The starting design is a 124-residue nanobody that rests its CDR2 and CDR3 loops against several strands and the adjoining loops of its target, an N-acetyltransferase domain-containing protein from Microbacteriaceae. The structures and binding effects described here may be plausible, but all are computed, not measured.

Target: MTDQTGDSGQTGDSGPEPTGNTVDVRDNPGEQRFEAWFGGELAGIAFYQLQAGQLTFTHTEVQPGFEGHGIGGALANGALTAARASGAPVVPLCPFIADYIRKHPAFLDLVPGPVQKRLEL

Starting nanobody: QVQLVESGGGLVQAGGSLKVSCAASGRTDSRYAMAWFRQAPGKEREFVSGIYWSGRTYYADSVKGRFTISRDNTKNTVSLQMDSLKPEDTAVYYCAAKPPSRFSIRKAEDYDYWGQGTQVTVSS

The predicted pose of the binder on its target:
């Protein structure tokens, strides 16, 4: 059961609420990216570099045709939640992830102070 | 290994309709996204339309509202219904398959399997 982390809108399904259309966020270390899966499709990616224990997010993209399903927000939330669980500091060079953190300051403690100042978080 | 075979190309007058189809065979147990690309003489190959395994579709702006992509996962076929055809739609149309782990529906380099193409010619 999802909890309070899903602040994005529900999926595009209509009528009686069918279960199962949620965004599933996965780490893919082989490709160095977090992946957002929706309805069995790879709907979004957030690329990262992991160096010296630091997780730098470089590029985030939502697949065409998946707009309006909260893919980007779910992807950012899942990636940052995983970073917290791993203990890795986060450098959000990707503008989408940086903007997400501005809107969700509970994640701000993942970002080193000098990086917070440089990115105006 | 997946083999893709297009069919249904031909000559049609401007304003007419044509349907091209693509049959997939071989290892078809993966949930491939399928797409049509086209290449006109003297131009680069371009994305036309794609369809995810789920049936979700996406169209290039130049064909939106005129073309309809569909798929039948039990027969491993994908089709492109092309209505209101224009001379600028003249091209070789290629069917392509993208495994679910590749990201972009629009980028040809994310498609692992390609058909040999079928000619569509729209006369004025």
């Amino acid at each position: 059961m999802t909890d309070q982390t899903g602040d994005s809108g529900q999926t595009g399904d209509s009528g009686p609420e069918p279960t199962g259309n949620t965004v599933d966020v996965r780490d893919n270390p082989g490709e160095q990216r977090f992946e957002a899966w929706f309805g069995g499709e790879l709907a979004g990616i957030a690329f990262y570099q992991l160096q010296a224990g630091q997780l730098t997010f470089t590029h985030t993209e939502v697949q065409p045709g998946f707009e309006g399903h909260g893919i980007g927000g779910a992807l950012a939330n899942g990636a940052l939640t995983a970073a917290r669980a791993s203990g890795a500091p986060v450098v959000p060079l990707c503008p989408f992830i940086a903007d997400y953190i501005r809107k969700h300051p509970a994640f701000l403690d993942l970002v080193p102070g000098p990086v917070q100042k440089r990115l105006e978080l | 290994q997946v083999q893709l075979v297009e069919s249904g190309g031909g000559l049609v007058q401007a304003g007419g309709s044509l349907k091209v189809s693509c049959a997939a065979s071989g290892r078809t147990d993966s949930r491939y996204a399928m797409a049509w690309f086209r290449q006109a003489p003297g131009k680069e190959r371009e994305f036309v339309s794609g369809i995810y395994w789920s049936g979700r579709t996406y169209y290039a702006d130049s064909v939106k509202g005129r073309f309809t992509i569909s798929r039948d996962n039990t027969k491993n076929t994908v089709s492109l219904q092309m209505d209101s055809l224009k001379p600028e739609d003249t091209a070789v149309y290629y069917c392509a398959a993208k495994p679910p782990s590749r990201f972009s529906i629009r980028k040809a380099e994310d498609y692992d399997y390609w058909g040999q193409g079928t000619q569509v010619t729209v006369s004025s």

Numbering is sequential along each chain, with no antibody scheme. In CDR2, Tyr52 lies against the target's Glu41, Gln63 and Phe66, while the backbones of Trp53 and Ser54 hydrogen-bond to Glu41. In CDR3, Pro100 meets the target's Trp37, and Phe103 covers a patch around the target's Gly44. This design is the first incumbent, the best so far, on which mutations are tried.

## Round 1

What happens when Y52W and F103M are made together?

Prediction: Affinity is much lower. The binder's Tyr52 hydrogen-bonds to the target's Gln63 and Pro64 backbone, and Phe103 contacts the target's Leu42, Gly44, Ile45, Glu61 and Gln63. With a bulkier ring at one site and a flexible chain at the other, no reliable pose emerges. Either mutation could be responsible.

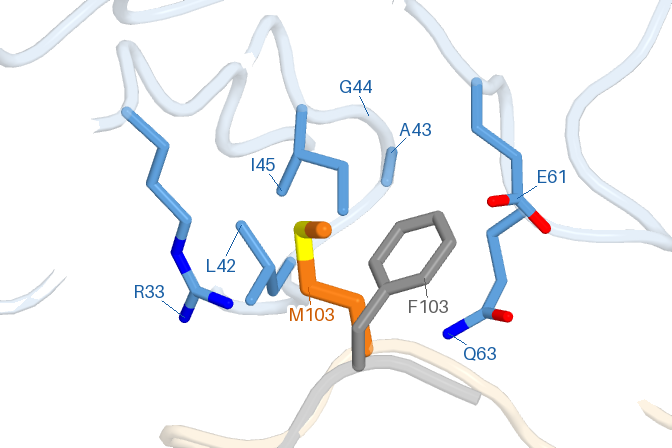
F103M overlaid on the earlier pose near the target's Leu42 and Ile45, with the old side chain gray, the new one orange and target residues blue. Here and below, any dashes link polar atoms that lie close in one sampled model; a bond that most other predictions lack is treated as absent in the text.

## Round 2

How does P100Y in CDR3 affect binding?

Prediction: Binding is sharply reduced. Proline sits against the target's Trp37, whereas the tyrosine variant cannot be placed with confidence. The large ring may not fit, or the loop may miss proline's rigidity.

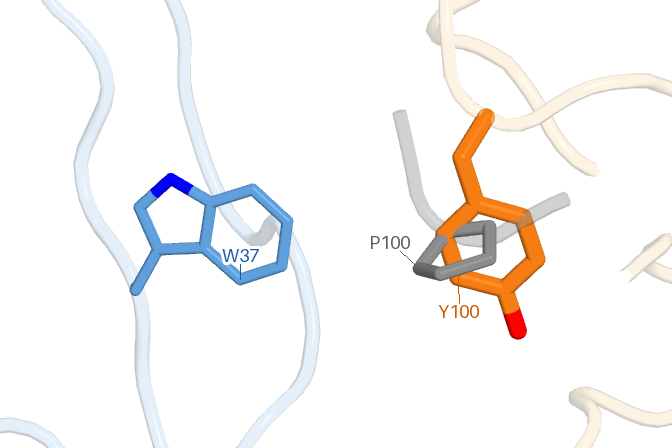
P100Y beside the target's Trp37.

## Round 3

What follows from replacing two arginines, through R56N and R106H?

Prediction: The pair lowers affinity. In CDR2, Arg56 hydrogen-bonds to the target's His69 and Gly65 backbone and leans on Phe66; in CDR3, Arg106 touches the target's Pro64. The shorter replacements might not reach these partners, but the variant's placement is too uncertain to tell.

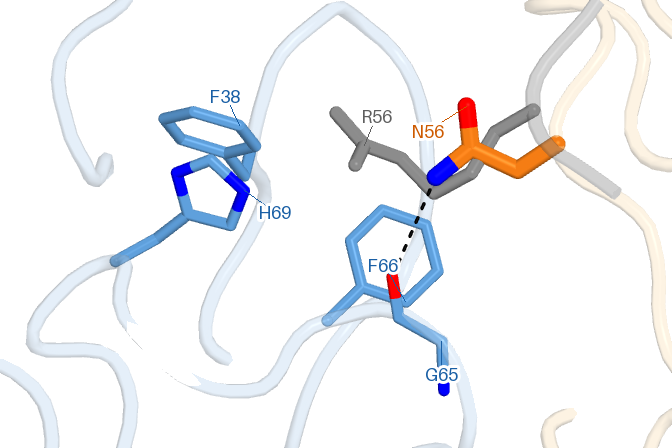
R56N with the target's Gly65, Phe66 and His69.

## Round 4

How does the nanobody fare with R56P and P100V?

Prediction: Binding is improved, and both mutations enter the incumbent. The binder's Pro56 keeps none of arginine's contacts steadily, while Val100 takes over against the target's Trp37. As the pose shifts, the binder's Ser54 gains a hydrogen bond to the target's Glu41, but its Ile105 and Arg106 let go of the target's Gln63 and Pro64. The new seating may outweigh these losses, though neither mutation can be credited alone.

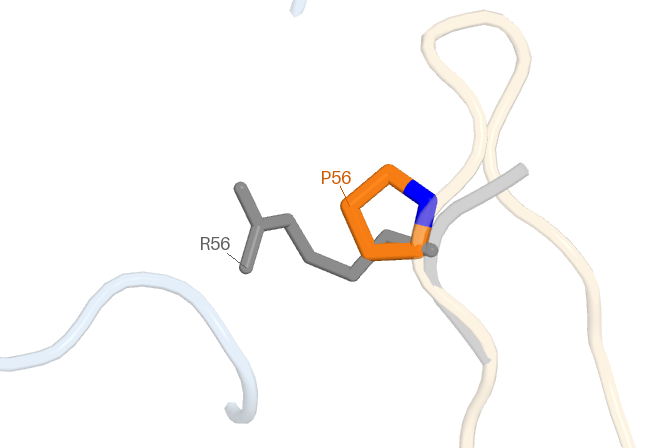
R56P, with the old binder overlaid on the new pose and no target residue near enough to draw.

## Round 5

What does F103I do by itself?

Prediction: Affinity falls far below the incumbent's. The binder's Phe103 spreads across the target's strands and makes a backbone hydrogen bond to Gln63; with isoleucine, no dependable pose is found. Because the target's Gly44 has no side chain, it probably leaves a shallow floor that a flat ring covers better than a branched chain.

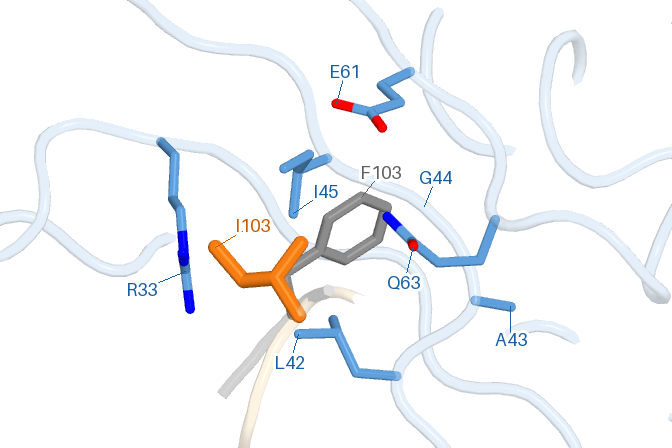
F103I among the target's Leu42, Gly44, Ile45 and Gln63.

## Round 6

What if V100L is paired with F103Y?

Prediction: Binding is greatly reduced. The incumbent's contacts with the target's Trp37 and the Gly44 patch give way to an uncertain pose. Leucine adds length and tyrosine adds a hydroxyl, so crowding at either site is possible.

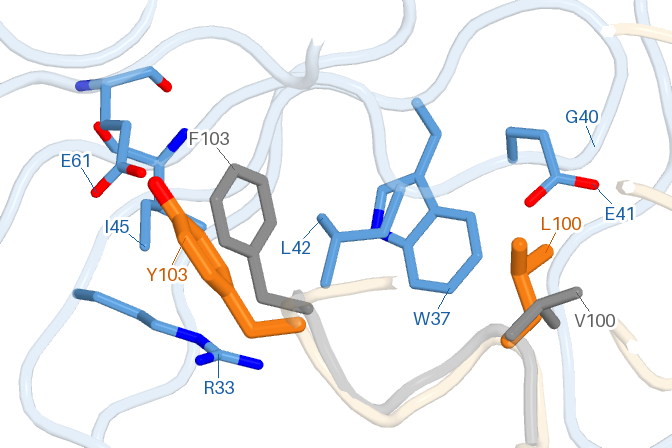
F103Y and V100L overlaid on the earlier pose, near the target's Trp37, Leu42 and Ile45.

## Round 7

Where do Y52F and F103Q lead?

Prediction: They give much lower affinity. The first removes the hydroxyl from the ring beside the target's Gln63 and Pro64, and the second puts a polar amide in place of the ring covering Gly44. No trustworthy pose results. Losing the binder's Phe103 is the likelier cause, given round 5.

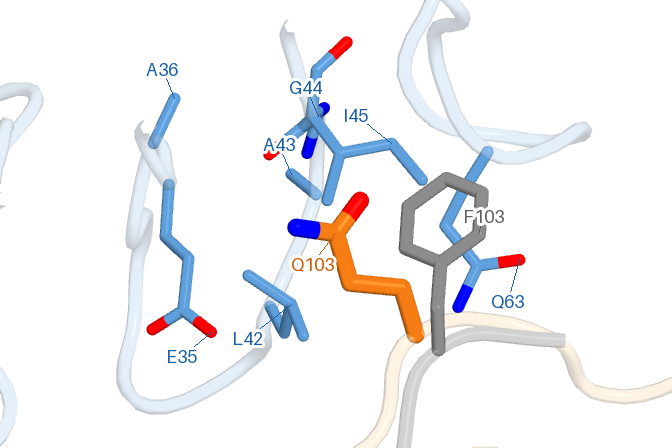
F103Q superimposed on the earlier pose, by the target's Leu42, Gly44 and Ile45.

## Round 8

What comes of combining Y52F with V100P?

Prediction: Affinity is higher, making this the incumbent, with Phe52, Pro56 and the original Pro100. Phe52 gives up tyrosine's hydrogen bonds yet still contacts the target's Glu41, Gln63 and Phe66, and Pro100 replaces valine against Trp37. The pose moves, letting the binder's Arg31 in CDR1 hydrogen-bond to the target's Gly39 backbone and its Pro56 meet the target's Gly65. The hydroxyl appears dispensable, although the gain belongs to the pair.

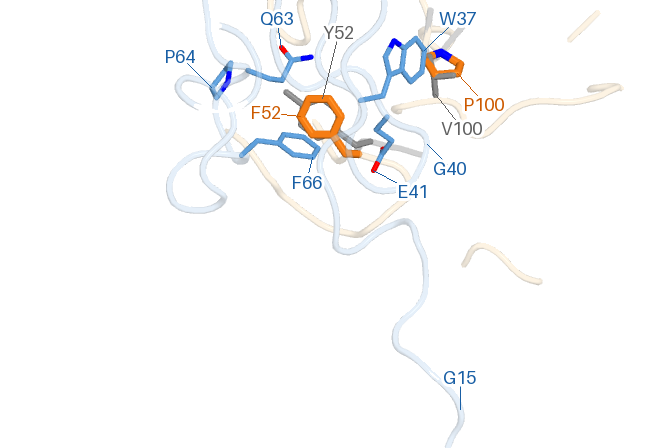
Y52F and V100P with the target's Trp37, Glu41, Gln63 and Phe66.

## Round 9

How do Y58S and S101L change the picture?

Prediction: Binding is strongly reduced. The binder's Ser58 touches the target's Pro64, as tyrosine does. Leu101 loses serine's backbone hydrogen bond to the target's Arg33 and lies on Trp37, which the binder's Pro100 leaves. The binder's Arg31 and Pro56 also lose their recent gains, and new contacts from its Ser54 and Ile105 apparently do not compensate.

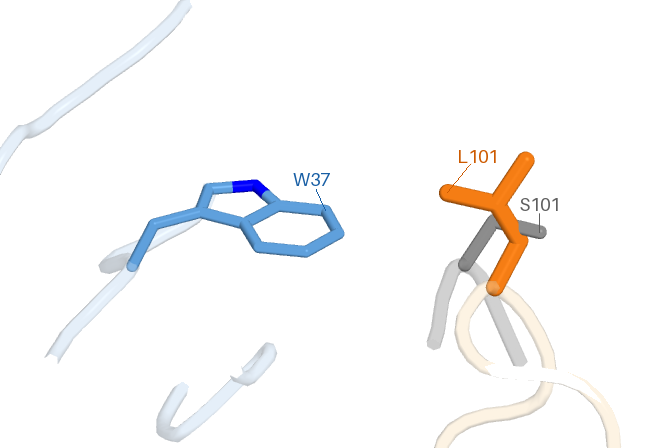
S101L next to the target's Trp37.

## Round 10

And S101L alone?

Prediction: Affinity is again much lower. This time the backbone hydrogen bond to the target's Arg33 survives, and leucine adds contact with Trp37, so the contacts do not explain the drop. S101L could by itself account for the previous round's result.

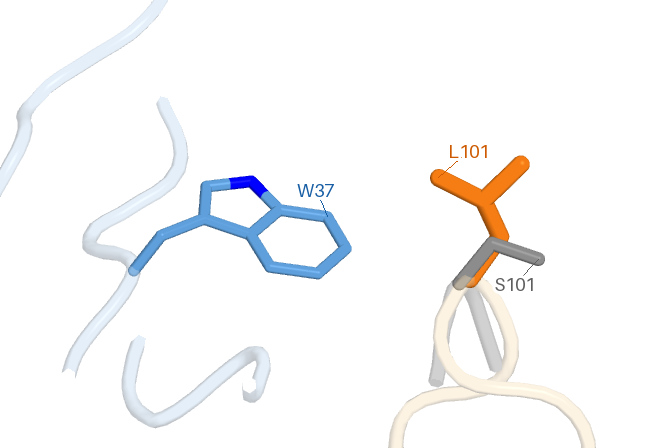
The single mutation S101L and the target's Trp37.

## Round 11

Does R106Q make a difference?

Prediction: Binding is essentially unchanged, and the incumbent keeps Arg106. Arginine only grazes the target's Glu61, and glutamine only brushes its Pro64. In this pose, the charge at position 106 seems to matter little.

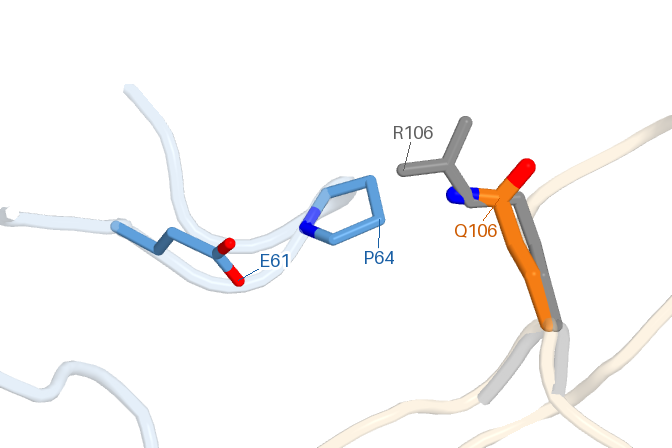
R106Q near the target's Glu61 and Pro64.

## Round 12

What is the effect of F52N?

Prediction: Affinity ends up far lower. Asparagine hardly reaches the target's Glu41, Gln63 and Phe66, against which phenylalanine rests. The binder's Pro56 also loses touch with Phe66, though its Tyr58 gains a hydrogen bond to the target's Pro64 backbone. A small polar side chain probably leaves this partly nonpolar surface poorly covered.

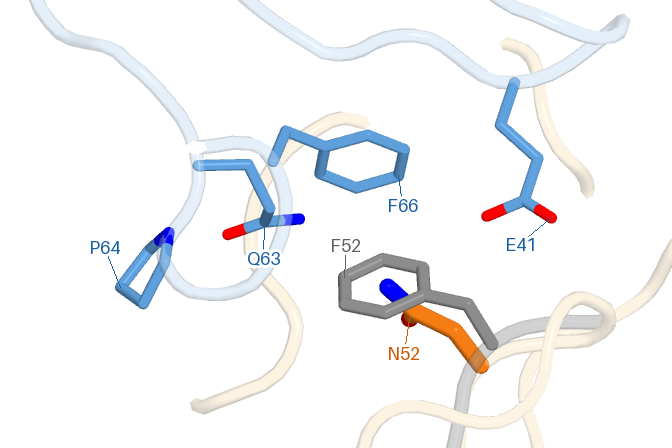
F52N facing the target's Glu41, Gln63 and Phe66.

## Round 13

What happens when P56R accompanies F103Y?

Prediction: Binding is reduced by a wide margin. In the incumbent, Pro56 lies along the target's Gly65 and Phe66, and Phe103 covers the Gly44 patch; the variant has no convincing pose. Both designs containing Tyr103 fare badly, which casts suspicion on it without isolating it.

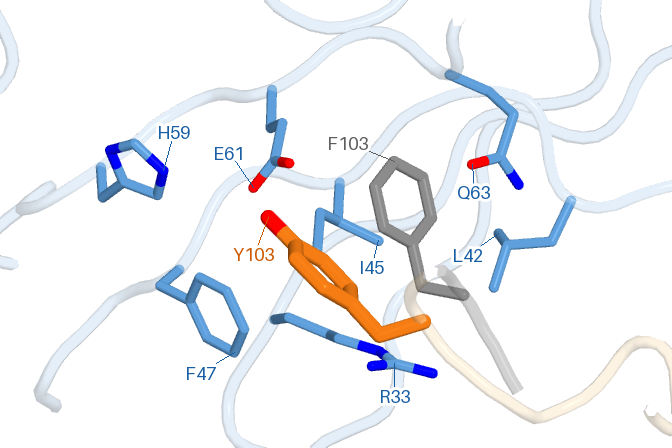
F103Y overlaid on the earlier pose, with the target's Leu42, Ile45 and Glu61.

## Round 14

How does the design respond to F52V and S101P?

Prediction: Much lower affinity results, with no well-defined pose. Valine may be too short to replace phenylalanine against the target's Phe66. Alternatively, proline may distort the binder backbone where it bonds to the target's Arg33.

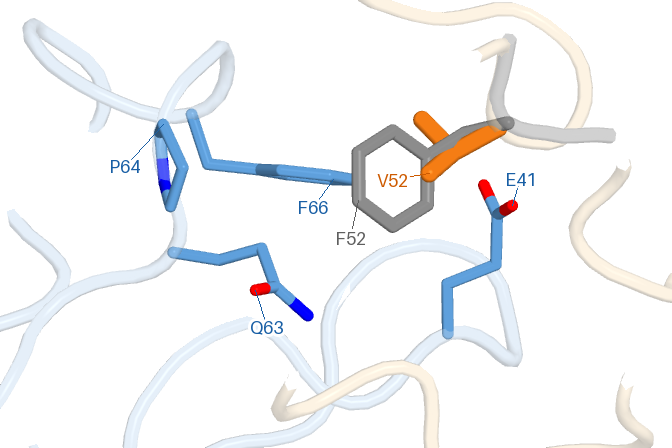
F52V set onto the earlier pose, beside the target's Glu41, Gln63 and Phe66.

## Round 15

What about enlarging two serines, with S54L and S104Y?

Prediction: Binding stays about the same, so neither is kept. The binder's Leu54 contacts the target's Phe38, Gly39 and Glu41, retaining its backbone hydrogen bond to Glu41 but losing the side-chain one. Where Ser104 skims the target's Gln63, Tyr104 leans on and hydrogen-bonds to Glu61. The pose shifts, and the binder's Trp53 and Tyr58 gain contacts too, yet the broader interface brings no predicted advantage.

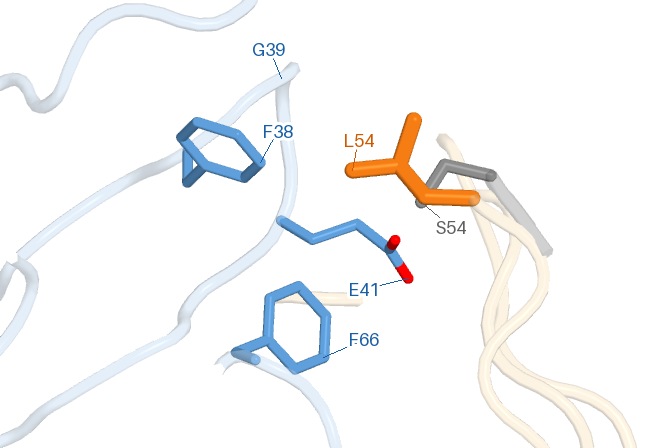
S54L with the target's Phe38, Gly39 and Glu41.

## Round 16

How does F52L compare with the incumbent?

Prediction: Binding is improved, and leucine is kept. Of phenylalanine's target partners, Glu41, Gln63 and Phe66, it retains only Phe66. The binder's Pro56 leaves that ring, and its Tyr58 gains a hydrogen bond to the target's Pro64 backbone. Both changes also occur with F52N, so the bond alone is an unlikely explanation. Leucine may preserve the useful nonpolar contact while fitting more easily beside the polar neighbours.

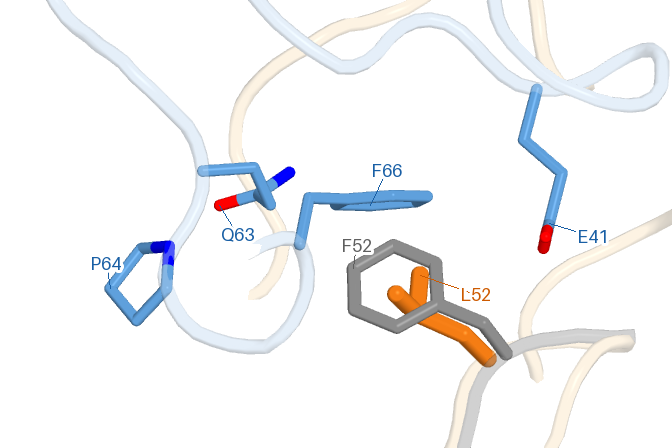
F52L among the target's Glu41, Gln63, Pro64 and Phe66.

## What the target wants

The best design comes from round 16. It differs from the start by Y52L and R56P, and its predicted affinity is much higher, with a confidently modelled interface.

Final nanobody: QVQLVESGGGLVQAGGSLKVSCAASGRTDSRYAMAWFRQAPGKEREFVSGILWSGPTYYADSVKGRFTISRDNTKNTVSLQMDSLKPEDTAVYYCAAKPPSRFSIRKAEDYDYWGQGTQVTVSS

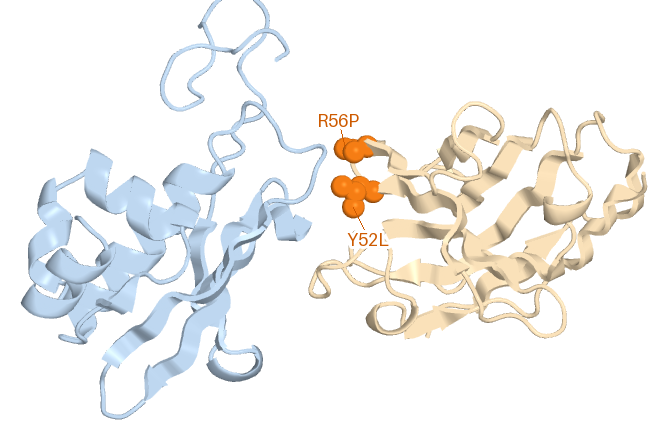
The whole final complex, with the target pale blue, the binder pale orange and the side chains changed by Y52L and R56P as orange spheres.

In CDR3, the predictions favor Phe103 lying across the target's Leu42, Gly44, Ile45, Glu61 and Gln63, with its backbone bonded to Gln63. They also favor compact residues against the target's Trp37: proline or perhaps valine at binder position 100, and serine at 101, whose backbone bonds to the target's Arg33.

In CDR2, they favor a nonpolar side chain at 52 that reaches the target's Phe66, with leucine the best tried, and they accommodate Pro56 beside the target's Gly65. Hydrogen bonds surround this packing, from the binder's Trp53 and Ser54 to the target's Glu41, and from its Tyr58 and CDR1 residue Arg31 to the target's backbone.

The predictions argue against tyrosine at binder position 100, leucine at 101 and asparagine at 52. Every design lacking Phe103 also fares poorly, although only isoleucine is tested alone. Extra contacts are not enough reason to add bulk, since larger side chains here can touch more of the target while leaving predicted binding unchanged or reduced.